Student: The target is a TIGR02450 family Trp-rich protein from Massilia: MNPLHPKKLLLSKWTALAPVNKEKHFIVIKVIEPEQPGEAVEWVDIDAVHSRQTRRIAWKTLRDETQWRQGWL

The starting binder is a nanobody: QLQLVESGGGLVQPGGSLRLSCEASGFTSGIIDTYWYRQAPGKQRELVAFILIDGITFYADSVKGRFTISRDNAKNTVYLQMNSLRPEDTAIYYCVTEVRRGGENDHYWGKGTPVTVSS

Computed backbone of the complex, before any changes:
Amino acid sequence: MNPLHPKKLLLSKWTALAPVNKEKHFIVIKVIEPEQPGEAVEWVDIDAVHSRQTRRIAWKTLRDETQWRQGWL
Amino acid sequence: QLQLVESGGGLVQPGGSLRLSCEASGFTSGIIDTYWYRQAPGKQRELVAFILIDGITFYADSVKGRFTISRDNAKNTVYLQMNSLRPEDTAIYYCVTEVRRGGENDHYWGKGTPVTVSS
Repeated sequence: MNPLHPKKLLLSKWTALAPVNKEKHFIVIKVIEPEQPGEAVEWVDIDAVHSRQTRRIAWKTLRDETQWRQGWL
Repeated sequence: QLQLVESGGGLVQPGGSLRLSCEASGFTSGIIDTYWYRQAPGKQRELVAFILIDGITFYADSVKGRFTISRDNAKNTVYLQMNSLRPEDTAIYYCVTEVRRGGENDHYWGKGTPVTVSS
């Protein structure tokens, strides 16, 4: 698993190891605050840099090192 | 030593324009990927625009067509031109740049420049 902490999510860069629609490079542009104070962060918005598409994903998905590598390769 | 200085904020009427500047000093490689965030009172910070070192730009839907980001490498300065300003653009605007260090990338935040859009 990729080492990752919610406090390090914002502006982190990611490479999709099995790109779909040639979307390879991503930046986390927003960390979604939980509705209740003290709850864990679940969601981030990630932007596909070259297609300009933003998606909301569960941040723990980025821990899967078969699908994601931190940084832009 | 490393500094990001935002300037150009202020009070402006709706429909007006402001040009924000983010000047970097103490960076050995000059300006690289640069982001503008804003934070309105009581709200979470939100991304406004960015410009990457290769020139790729991004704009939030709320500012597309009104805001333009640009870079002057000779001055180590990134600009945010804000036109057709609305009261909902009122916020503190932060310049954020990537700092490469020891094989990791860290992000350095400026102190912010306040923008108020009001009659």

Tutor: All structures and binding outcomes here are computed predictions, not measurements.

Student: Numbering each chain sequentially, is the binder change F58Y+H107M predicted to weaken the interaction?

Tutor: Yes, greatly. In the starting design, our template, F58 in CDR2 rests against target D47 and H107 in CDR3 against target L11. The variant cannot be placed reliably, and either change could be responsible.

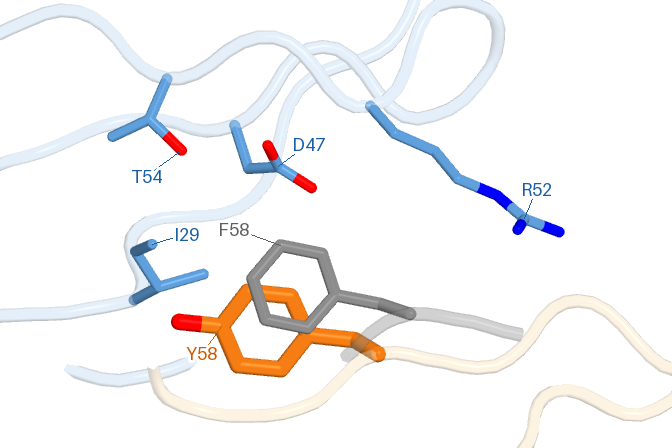
F58Y near target I29, D47, R52 and T54, with the old side chain gray, the new one orange and target residues blue. Throughout, dashed lines are the polar contacts of just the one model drawn; a bond that most other predictions lack is treated as absent in the text.

Student: Does D33E reduce the predicted affinity?

Tutor: Yes, it is expected to fall. D33 in CDR1 forms a salt bridge with target K13. Glutamate keeps the charge but yields no dependable pose, so the shorter reach of aspartate may matter.

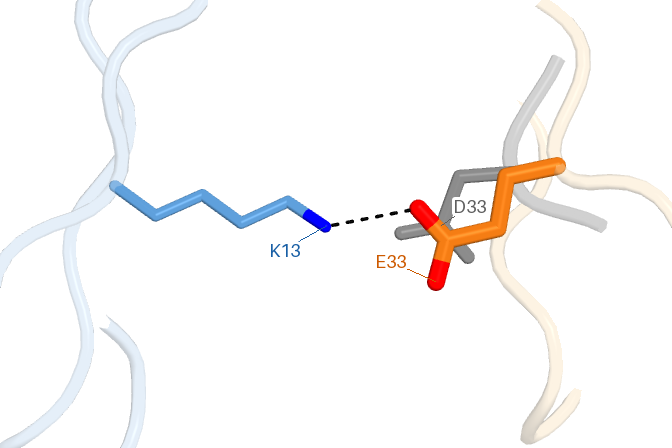
D33E beside target K13.

Student: Is the nanobody a worse binder after F50I?

Tutor: Yes, it is predicted to bind far worse. F50 in CDR2 lies against target I27, and the variant has no clear placement. Isoleucine is also hydrophobic, but its branched shape probably cannot replace a flat ring.

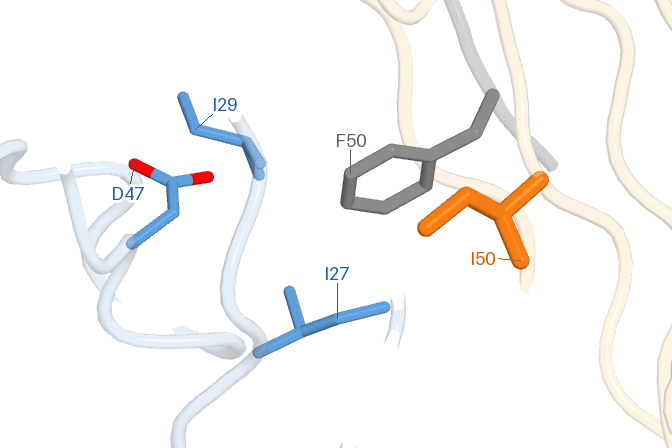
F50I near target I27, I29 and D47.

Student: Does the F50W variant bind more tightly or more loosely than the template?

Tutor: More loosely, by prediction, and its pose is uncertain. Tryptophan is aromatic, but may be too bulky for the space beside target I27.

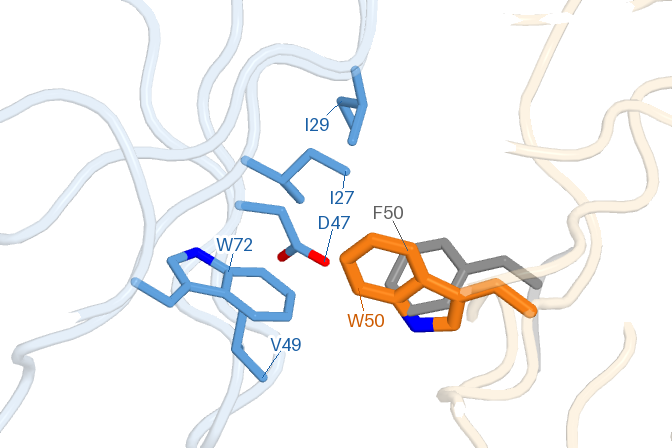
F50W among target I27, I29, D47, V49 and W72.

Student: Does F50H weaken the interaction?

Tutor: No, the modelled interaction is essentially unaffected, and the template keeps F50. Histidine trades packing against target I27 for a hydrogen bond to target D47, while binder I56 loses contact with target H50. A single flat ring seems to fit here.

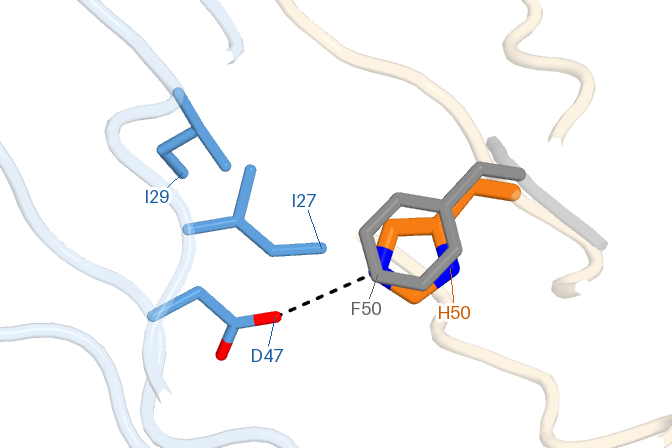
F50H near target I27, I29 and D47.

Student: Does Y35F+T57Y reduce affinity?

Tutor: No, it raises the predicted affinity, and this variant becomes the template. Without its hydroxyl, residue 35 in CDR1 touches target I27 as well as L11, although binder F50 loses its contact with I27. In CDR2, T57 only grazes target R52, whereas Y57 lies against it and adds a backbone hydrogen bond. Either change could supply the gain.

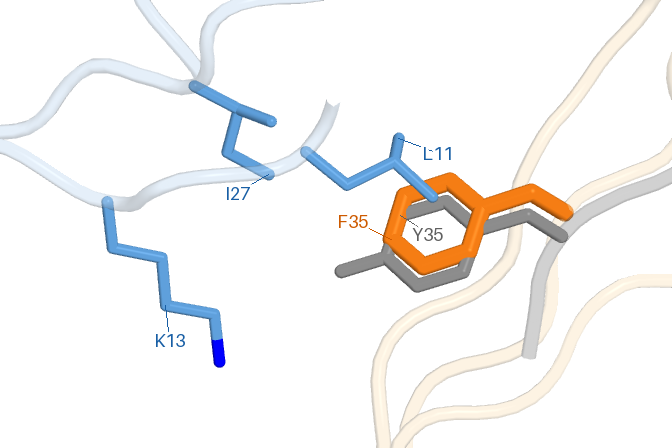
Y35F beside target L11, K13 and I27.

Student: Is binding worse after F35L+H107Y?

Tutor: Yes, far worse in the prediction, with no trustworthy pose. Binder F35 covers target L11 and I27, and binder H107 also meets L11. A smaller side chain on one side and a larger one on the other may spoil the fit around that leucine.

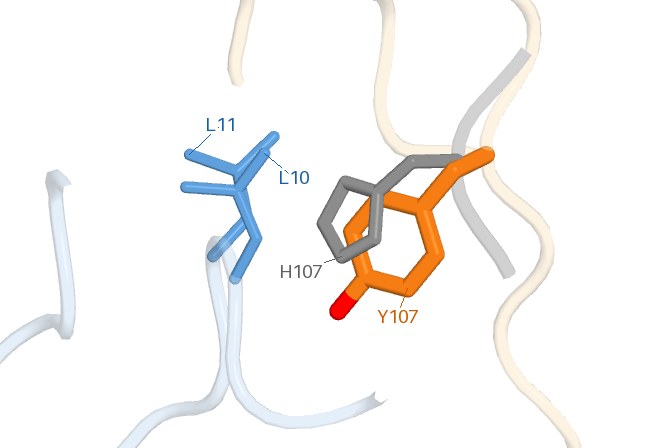
H107Y, laid onto the earlier design's pose, near target L10 and L11.

Student: Does L52F+Y57Q make binding tighter or looser?

Tutor: Much looser, as modelled. In CDR2, L52 contacts target W72 and Y57 contacts target R52. Phenylalanine might crowd the tryptophan, and glutamine gives up a broad ring, but the variant is too uncertainly placed to tell.

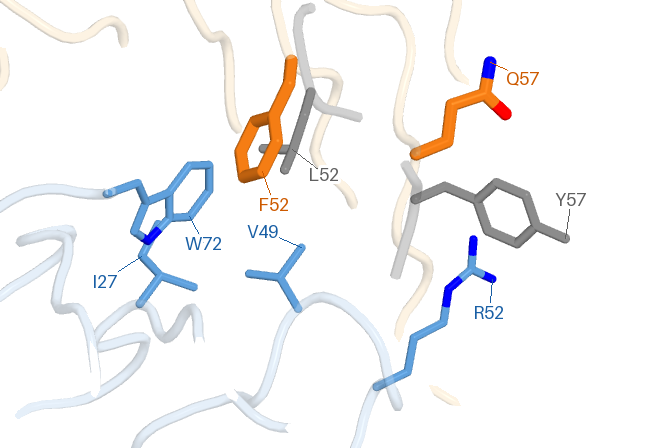
L52F+Y57Q with target I27, V49, R52 and W72.

Student: Does F58G+H107S weaken the interaction?

Tutor: Yes, the computed interaction weakens sharply, and no convincing complex emerges. In the template, F58 leans on target D47 and R52, and H107 on target L11. Glycine and serine probably leave too little side chain for that packing.

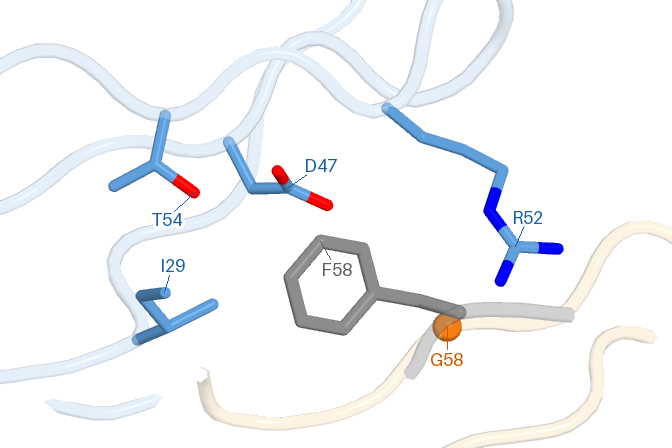
F58G near target I29, D47, R52 and T54.

Student: Does D33S+Y57T reduce affinity?

Tutor: Yes, predicted affinity drops steeply, leaving no reliable pose. Serine cannot keep the salt bridge to target K13, and threonine removes the ring lying against target R52. Both losses may contribute.

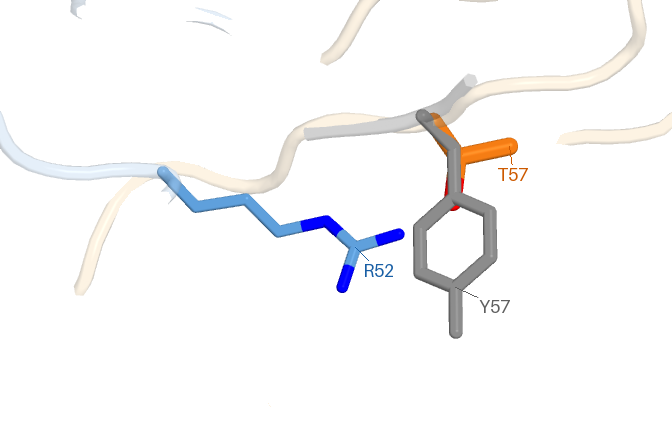
Y57T, laid onto the earlier design's pose, beside target R52.

Student: Is the nanobody a worse binder after F58R?

Tutor: No, it is predicted to bind better, and R58 joins the template. Phenylalanine merely touches target D47 and R52. Arginine forms a salt bridge with D47 and a hydrogen bond to the backbone of R52, while still lying against that residue.

Elsewhere, binder L52 gains contact with target I27, and binder H107 a hydrogen bond to the backbone of target L10. Binder Y57 lets go of target R52, and binder E98 loses its salt bridge with target K13. Pairing with the acidic D47 plausibly helps outweigh those losses.

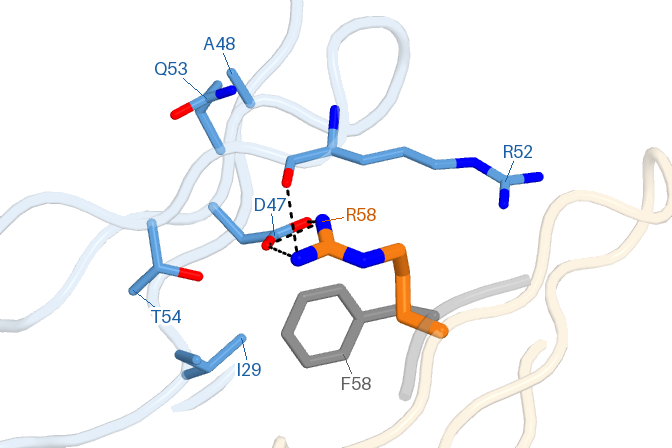
F58R among target I29, D47, A48, R52, Q53 and T54.

Student: Does the F35M+N105A variant bind more tightly or more loosely?

Tutor: Far more loosely, by prediction, with no settled placement. Binder F35 covers target L11 and I27, while N105 in CDR3 only brushes target Q70. Losing the ring seems the likelier cause, though the two changes are not separated.

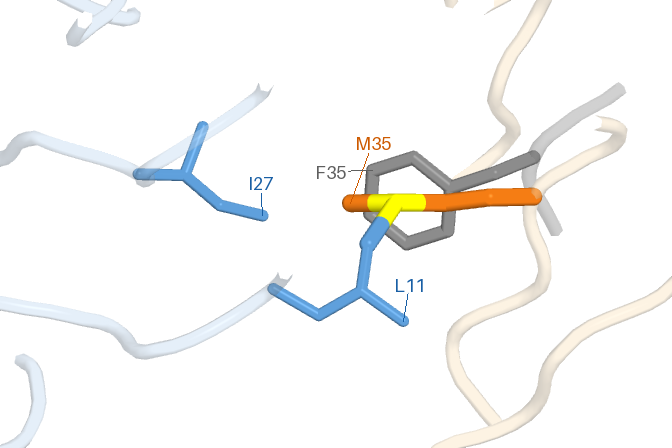
F35M beside target L11 and I27.

Student: Does F35I+R58Y weaken the interaction?

Tutor: Yes, severely, according to the prediction, and the pose is doubtful. Isoleucine removes the ring over target L11 and I27, and tyrosine lacks the charge to pair with target D47. Either could be costly.

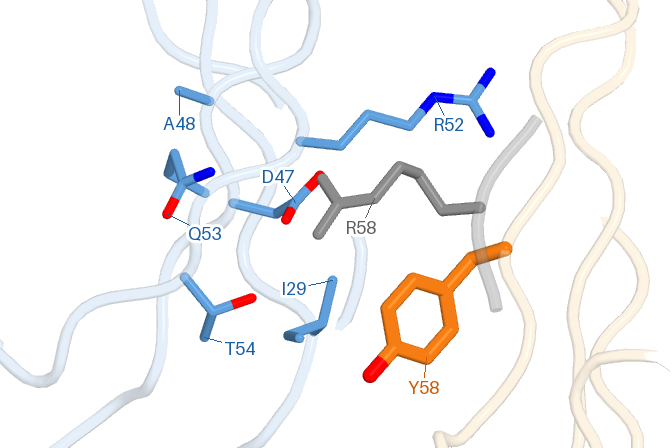
R58Y among target I29, D47, A48, R52, Q53 and T54.

Student: Does T34R+F35Y reduce affinity?

Tutor: No, the computed affinity rises, and both changes enter the template. Residue 34 in CDR1 makes no lasting target contact before or after. The restored Y35 keeps target L11 but gives up I27. Binder E98 regains its salt bridge with target K13, while binder L52 leaves target I27 and binder H107 loses its hydrogen bond to target L10. These exchanges do not clearly explain the gain.

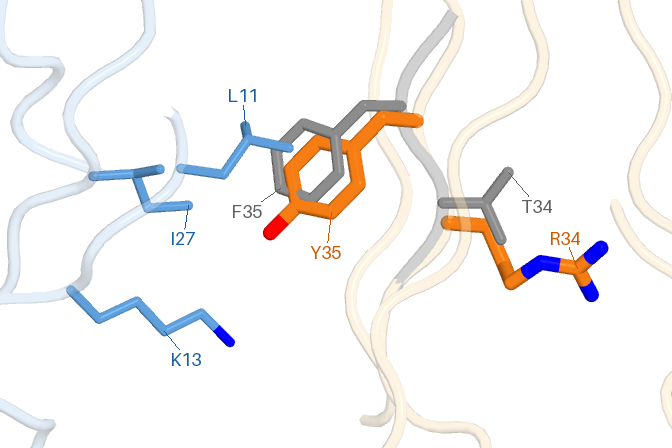
T34R+F35Y with target L11, K13 and I27.

Student: Is binding worse after Y35R+F50N?

Tutor: Yes, it is expected to be far worse, and no credible pose remains. In this template, Y35 rests on target L11 and F50 on target I27. Charged and polar replacements probably suit those hydrophobic strand residues poorly.

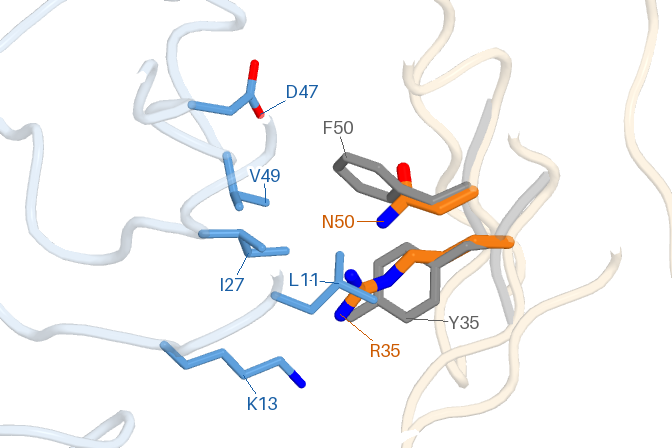
Y35R+F50N, laid onto the earlier design's pose, near target L11, K13, I27, D47 and V49.

Student: Does L52M make binding tighter or looser?

Tutor: Looser, as modelled. Methionine touches target W72 just as leucine does, and binder Y35 even gains contact with target I27, so the contacts do not account for the decline.

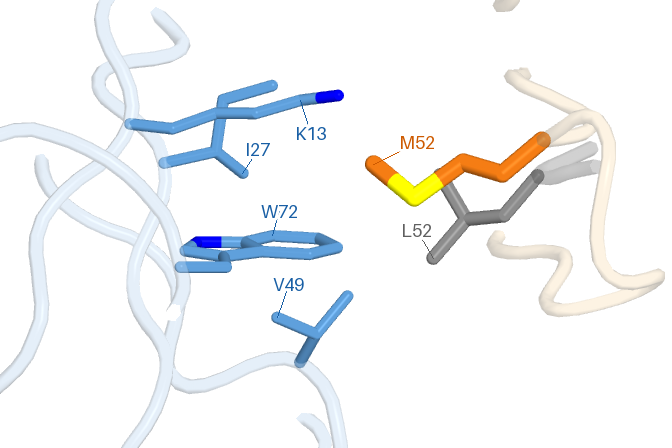
L52M near target K13, I27, V49 and W72.

Student: Does I32Y+D33K weaken the interaction?

Tutor: Yes, the predicted interaction is much weaker, with no dependable placement. Binder I32 only skims target K13, while D33 forms a salt bridge with it. Lysine would turn that attraction into repulsion, although the bulkier tyrosine may also contribute.

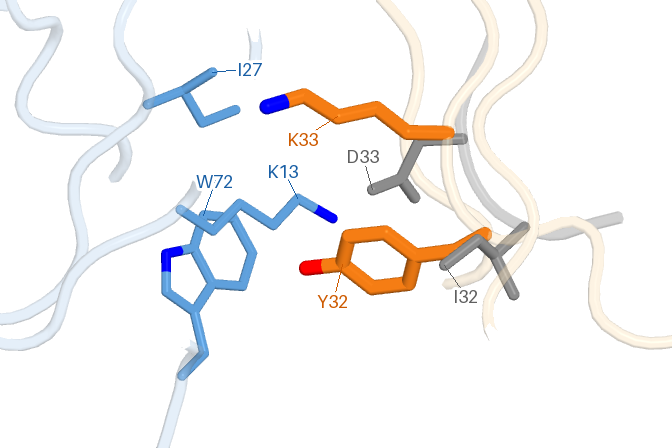
I32Y+D33K, laid onto the earlier design's pose, near target K13, I27 and W72.

Student: Which variant ranks best overall?

Tutor: The one carrying T34R+T57Y+F58R relative to the start. It is predicted to bind far better than the starting design, with moderate confidence in its interface.

Its sequence is: QLQLVESGGGLVQPGGSLRLSCEASGFTSGIIDRYWYRQAPGKQRELVAFILIDGIYRYADSVKGRFTISRDNAKNTVYLQMNSLRPEDTAIYYCVTEVRRGGENDHYWGKGTPVTVSS

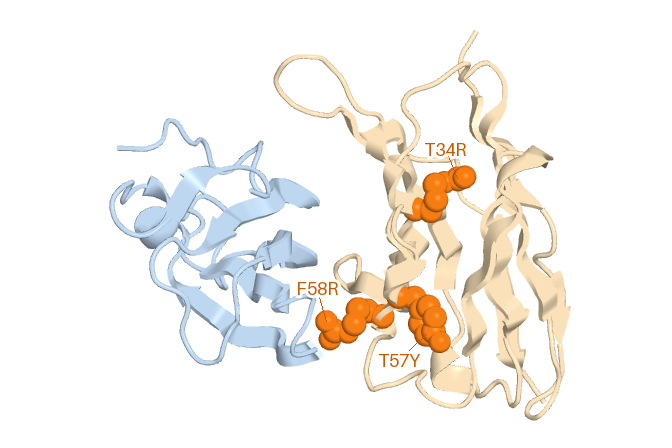
The final complex, with the target pale blue, the binder pale orange and the side chains of T34R+T57Y+F58R as orange spheres.

Student: What does this target want from a binder?

Tutor: The predictions favor hydrophobic packing supported by matched charges. Binder Y35, Y37 and H107 gather around target L11. Binder F50 meets target I27, L52 meets target W72, and I56 meets target V49 and H50. The framework also takes part: L47 covers target I29, W109 covers target L10, and Y37 and Q44 form hydrogen bonds to the target backbone.

For side chains, they favor a single aromatic ring at binder positions 35 and 50, and leucine over methionine at 52. They also favor acidic D33 and E98 facing target K13, and arginine at 58 facing target D47, despite the like charge of target R52 nearby.

They disfavor a longer acid at binder position 33 and a branched or oversized residue at 50. Removing or reversing the charge at 33, losing the ring at 35 and replacing H107 also look risky, though that evidence comes only from paired changes.